# Designing a nanobody against SepF

A tyrosine on a helix is the only aromatic residue at this site on SepF, a cell division protein from the TACK group of archaea. Around it lie an asparagine, several charged side chains and a hydrophobic patch spanning helix and strand. The binder is a nanobody of 116 residues.

Target sequence: MRSESQKALYYVTSYSIKTEEDVRKVKEDVRNNFIVILRITPLLERGREITIKVINQIYEYVVSMGGDMARLGEDRIVLTPPGVRIWRDMGT

Starting nanobody: EVQLQASGGGLVQAGGSLRLSCAASRSIRRFIQMGWYRQAPGKQRELVASINPLGITDYPDSVKGRFAISRDNAENTVYLQMNSLKPEDTAVYYCNTRALGGREFWGQGTQVTVSS

Nothing here is measured: every structure and every effect on binding is a computed prediction. Residues are numbered sequentially along each chain, not by an antibody scheme.

All three binding loops, CDR1, CDR2 and CDR3, meet the target in the starting model. Each variant is made from the best design so far, the incumbent, and compared with it.

## CDR2 and its CDR1 neighbors

Is this binder improved by D58Y in CDR2?

Prediction: It appears not; binding worsens sharply, and the starting design stays. The binder's D58 rests against target R48 and I52, whereas the variant has no reliable placement. The ring may be too bulky, or the negative charge near the arginine may be missed.

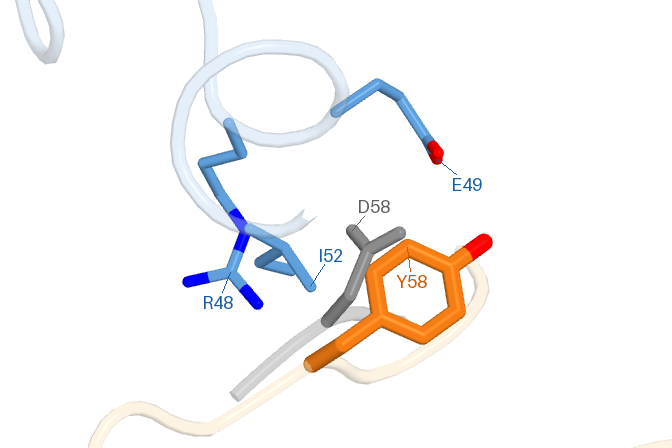
D58Y beside target R48, E49 and I52, with the old side chain in gray, the new one in orange and target residues in blue. Each close-up shows one of several predicted models, with close polar atoms joined by dashes; the text follows the consensus of the predictions, so the two can differ.

What's the likely effect of R29Y in CDR1 together with P53W in CDR2?

Prediction: Likely a large loss in binding, so neither is kept. Both original residues meet target Y59, R29 through a backbone hydrogen bond and P53 through packing. With the substitutions, no convincing complex forms. Two aromatic groups could crowd the tyrosine, but their effects cannot be separated.

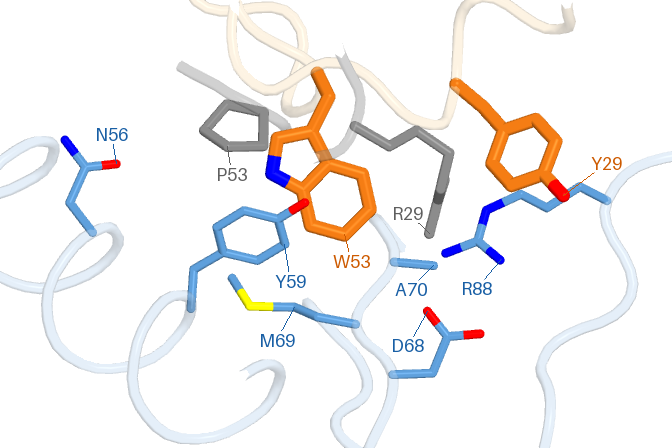
R29Y and P53W near target N56, Y59 and M69.

Does I56L in CDR2 impair binding to the target?

Prediction: No, it improves binding, and this variant becomes the incumbent. Leucine lies against target I52 and I55, just as isoleucine does. The unchanged partners don't explain the gain, though moving the side chain's branch outward may suit this hydrophobic surface.

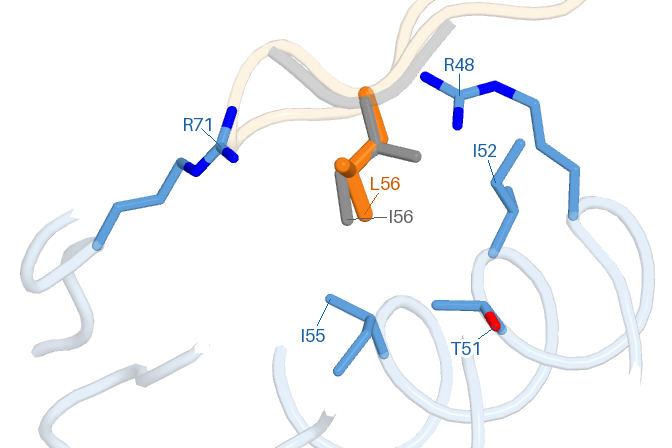
I56L beside target I52 and I55.

Does N52Q in CDR2 damage binding?

Prediction: It does; binding suffers badly, and asparagine stays. The binder's N52 forms a hydrogen bond with target N56. Glutamine offers the same amide on a longer arm, yet the variant cannot be placed with confidence, which suggests that reach matters.

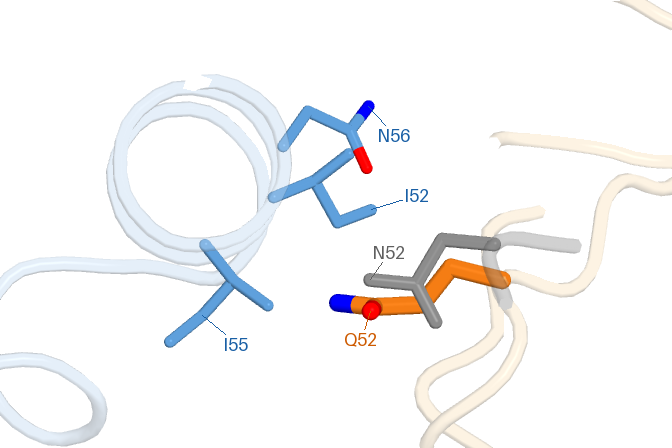
N52Q near target I52, I55 and N56.

True or false: relative to the incumbent, L56Q in CDR2 would favor binding?

Prediction: False; it would strongly disfavor binding, so leucine remains. The binder's L56 covers target I52 and I55, and with glutamine no clear binding mode emerges. A polar amide is probably costly to bury against side chains that offer it no hydrogen bonds.

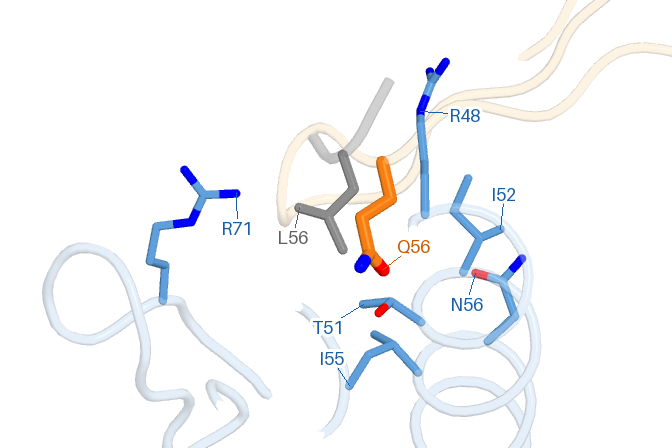
L56Q beside target I52, I55 and N56.

How does Q33H in CDR1 change binding?

Prediction: It erodes binding severely and is dropped. The binder's Q33 is another hydrogen-bond partner of target N56, and histidine leaves the complex poorly defined. Its ring can form hydrogen bonds too, but perhaps not where the flexible glutamine does.

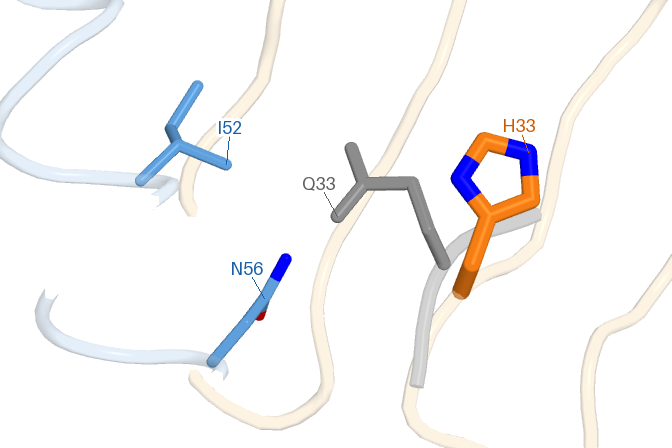
Q33H near target I52 and N56.

## The helix face around target N56 and E60

Is the binder improved by L100P in CDR3?

Prediction: It appears not; binding worsens greatly, and the incumbent stands. The binder's L100 leans on target E60, while the proline variant finds no dependable position. Proline shortens the side chain and restricts the backbone, and either could unsettle the loop.

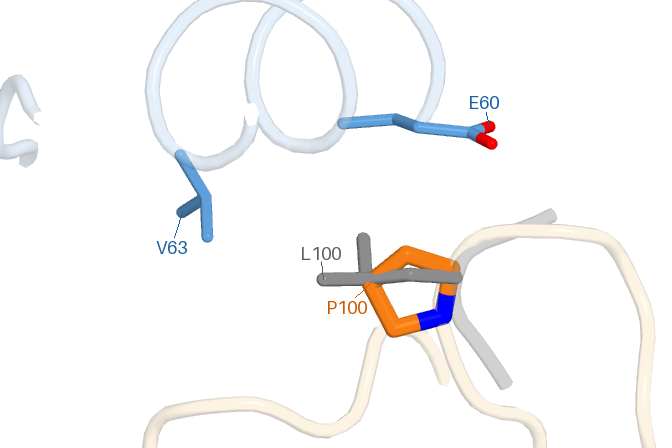
L100P beside target E60 and V63.

What's the likely effect of N52T in CDR2?

Prediction: Likely a loss in binding, so it is not carried forward. Threonine touches target I52 in place of the hydrogen bond to target N56. The binder's I32 and Q33 also lose their contacts with that asparagine, suggesting that these interactions support one another.

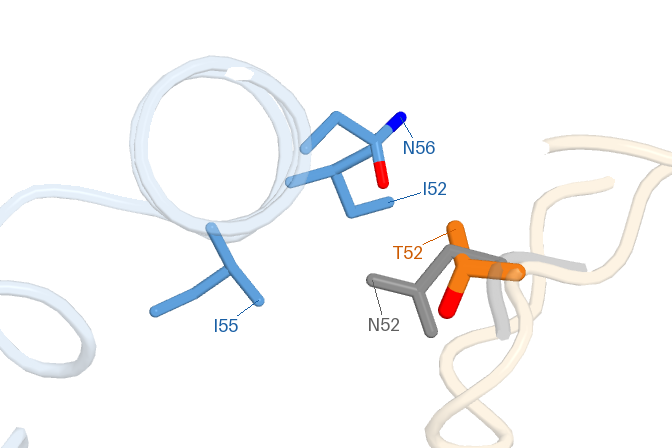
N52T near target I52, I55 and N56.

Does Q33L in CDR1 impair binding?

Prediction: Yes, binding is heavily impaired, and glutamine stays. Leucine's side chain cannot supply the hydrogen bond to target N56, and the nanobody's placement becomes uncertain. Together with the histidine result, this points to a need for both glutamine's polarity and its shape.

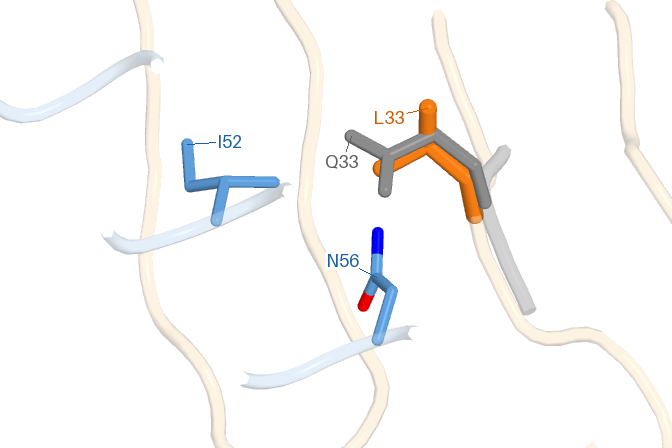
Q33L near target I52 and N56.

Do L54D and T57I in CDR2, with G101R in CDR3, damage binding?

Prediction: They do; binding suffers greatly, and all are discarded. In the incumbent, L54 nestles among target I55, M69, A70, R71 and I77, while binder T57 and G101 make backbone hydrogen bonds to target R48 and E60, respectively. The variant yields no trustworthy complex. Burying aspartate in a mostly hydrophobic patch is a plausible cause, but no variant isolates it.

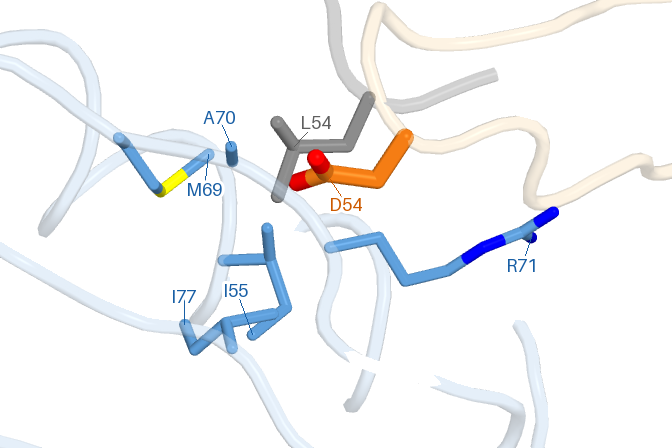
L54D among target I55, M69, A70, R71 and I77.

True or false: N52M in CDR2 with G101P in CDR3 would favor binding?

Prediction: False; the pair would strongly disfavor binding, and the incumbent holds. The original residues hydrogen-bond to target N56 and E60, respectively, whereas the variant has no settled orientation. Methionine lacks the side-chain amide and proline lacks a backbone NH, so either could be responsible.

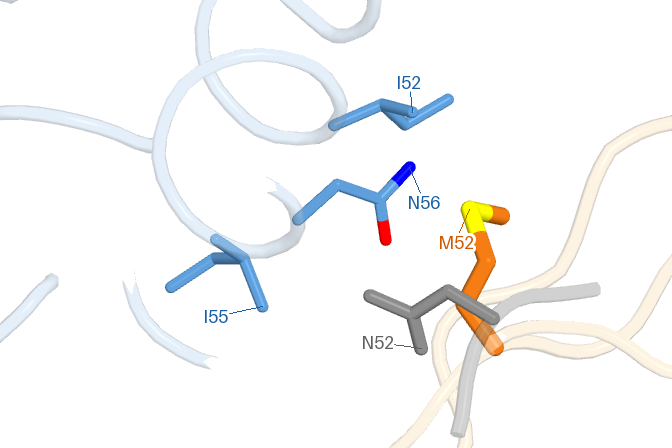
N52M near target I52, I55 and N56.

## The loops around target Y59

How do R29A and R30G in CDR1, with P53A in CDR2, change binding?

Prediction: They boost binding, and all three enter the incumbent. The binder's A53 keeps proline's contact with target Y59, position 29 loses its backbone hydrogen bond to that tyrosine, and position 30 has no lasting contact before or after. These contacts don't account for the gain. Smaller side chains may let the loops settle, but no single substitution can take the credit.

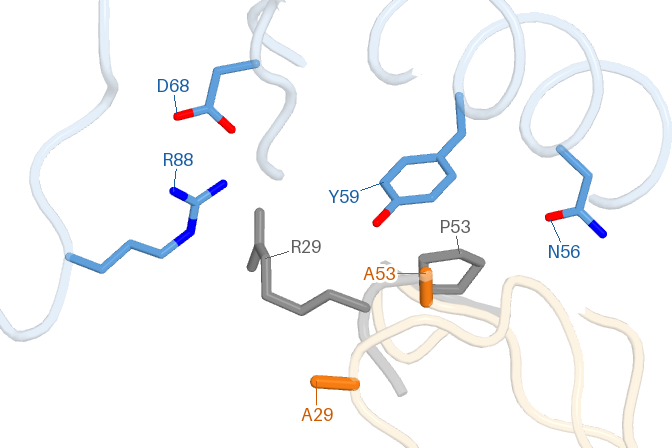
R29A and P53A near target N56, Y59, D68 and R88.

Is the binder improved by A53Y in CDR2?

Prediction: It appears not; binding worsens drastically, so alanine remains. Its methyl group sits against target Y59, and with a tyrosine in its place no credible fit is found. The space is probably too tight for a ring that large.

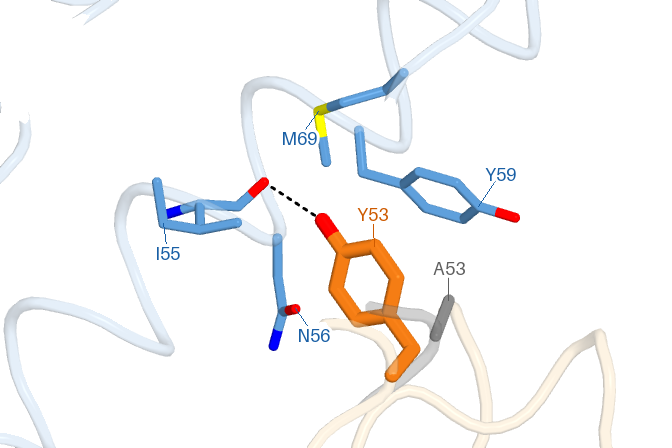
A53Y beside target I55, N56, Y59 and M69.

What's the likely effect of I32V in CDR1 with L100I in CDR3?

Prediction: Likely a gain in binding, and both are adopted. The incumbent's I32 touches only target Y59, whereas V32 also reaches N56 and E60. Binder position 100 keeps target V63 but gives up E60. Elsewhere, binder A29 gains a backbone hydrogen bond to target Y59, and binder R98 gains a salt bridge with target E60. The pair may seat the loops better along the helix.

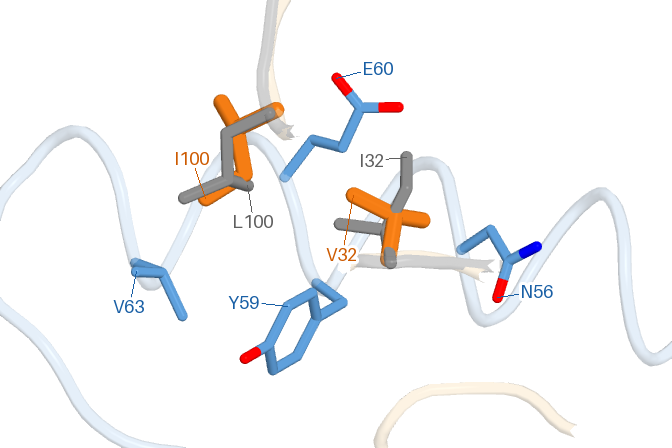
I32V and L100I beside target N56, Y59, E60 and V63.

Does M34S in CDR1 impair binding?

Prediction: No, it improves binding and joins the incumbent. Neither methionine nor serine makes a persistent contact with the target, but the backbone hydrogen bond to target Y59 moves from binder A29 to G30. The effect is presumably indirect, perhaps a shift in the loop.

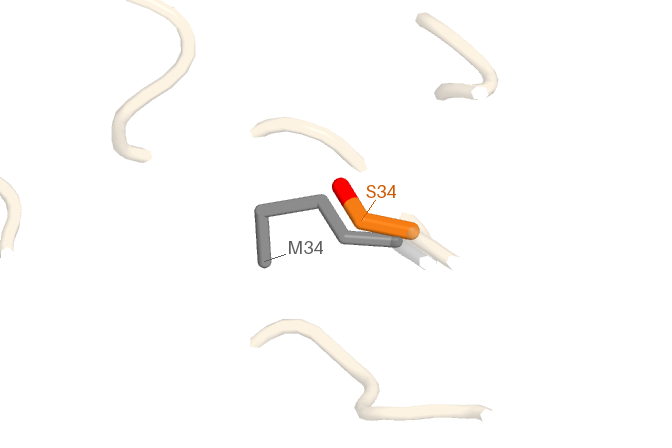
M34S, with no target residue close enough to be drawn.

## Target R48 and the neighboring helix contacts

Does D58S in CDR2 damage binding?

Prediction: It doesn't; binding is about the same, and the incumbent keeps D58. Aspartate rests on target R48 and I52, while serine only grazes those residues and E49. The charge therefore seems dispensable, making bulk the likelier problem with D58Y.

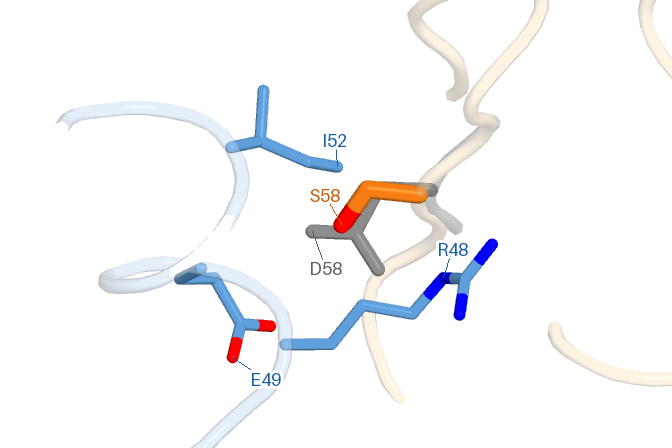
D58S near target R48, E49 and I52.

True or false: relative to the incumbent, A53L in CDR2 would favor binding?

Prediction: False; it would disfavor binding by a wide margin, and alanine stays. The binder's A53 fits against target Y59, but leucine leaves the docking unresolved. Since tyrosine fares similarly, as does the variant containing tryptophan here, the limit is probably size.

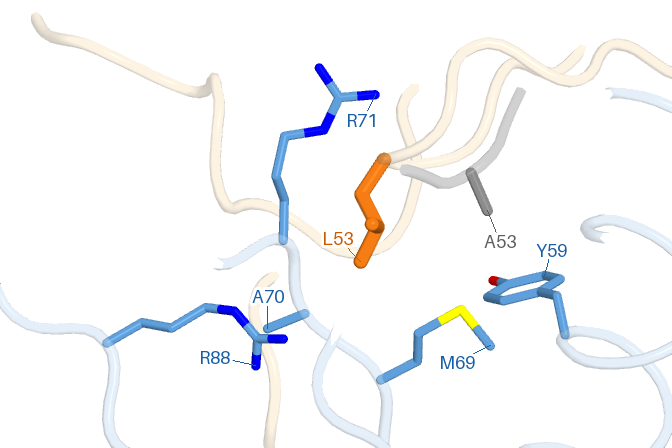
A53L near target Y59, M69 and A70.

How does T57V in CDR2, with R98H and G102Y in CDR3, change binding?

Prediction: The combination erodes binding and is set aside. The binder's V57 preserves the backbone hydrogen bond to target R48, and its Y102 lies against target E60, which glycine only brushes. However, binder H98 loses the salt bridge to E60, and binder G30 loses its bond to target Y59. The added packing may not repay those polar losses.

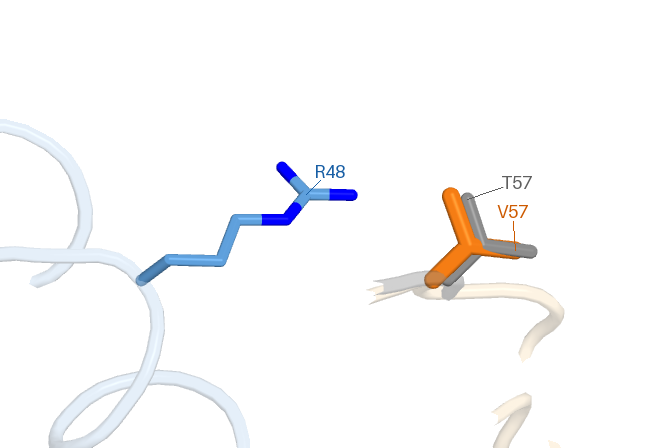
T57V beside target R48.

Is the binder improved by G30V and V32T in CDR1, with T57D in CDR2?

Prediction: It appears not; binding worsens, and the incumbent is unchanged. The binder's D57 keeps the backbone bond to target R48 and adds a salt bridge. But its V30 loses the backbone bond to target Y59, and its T32 retains only Y59, giving up N56 and E60. Binder R98 also loses its salt bridge, and binder I100 loses a contact it has with Y59 in the incumbent. These losses seem to outweigh the new charge pair.

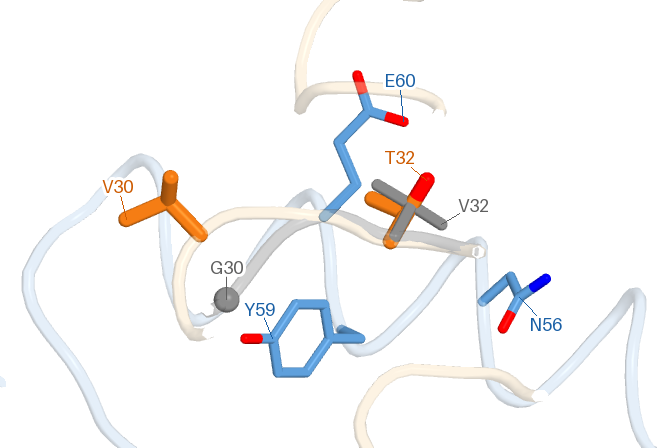
G30V and V32T near target N56, Y59 and E60.

## The whole interface

The best design is the incumbent established by M34S. It carries R29A, R30G, I32V, M34S, P53A, I56L and L100I, and is predicted to bind far better than the starting nanobody.

Final sequence: EVQLQASGGGLVQAGGSLRLSCAASRSIAGFVQSGWYRQAPGKQRELVASINALGLTDYPDSVKGRFAISRDNAENTVYLQMNSLKPEDTAVYYCNTRAIGGREFWGQGTQVTVSS

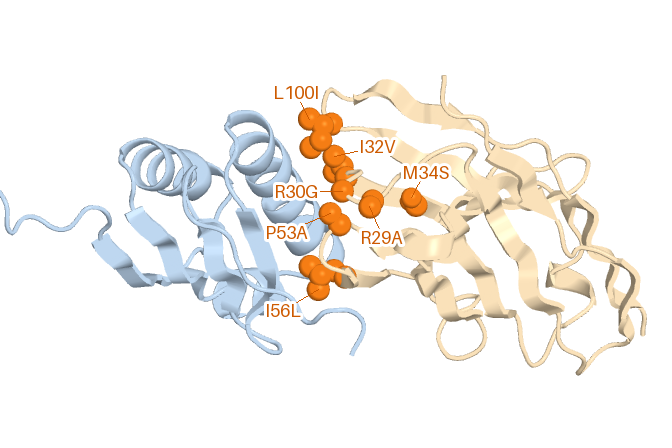
The final complex, with the target in pale blue, the binder in pale orange and side chains that differ from the start as orange spheres.

What does SepF want from a binder at this site? The predictions favor a precise polar center, with binder Q33 and N52 both hydrogen-bonded to target N56. Beside it they favor hydrophobic side chains: binder L56 on target I52 and I55, and binder L54 against target Y59, M69, R71 and I77, although L54 is never varied alone.

Around target Y59, the favored designs use compact residues, namely binder G30, V32 and A53, with S34 helping without direct contact. In CDR3, R98 pairs with target E60, the G101 backbone bonds to the same glutamate, and I100 covers target Y59, E60 and V63. At target R48, binder position 57 makes a backbone bond that survives with valine or aspartate, and position 58 accepts aspartate or serine.

The predictions argue against replacing the binder's amides at 33 and 52, adding bulk at 53 or 58, making 56 polar, or putting proline at 100. A charge at 54 and the loss of glycine at 101 are also suspect, though that evidence comes only from combined substitutions.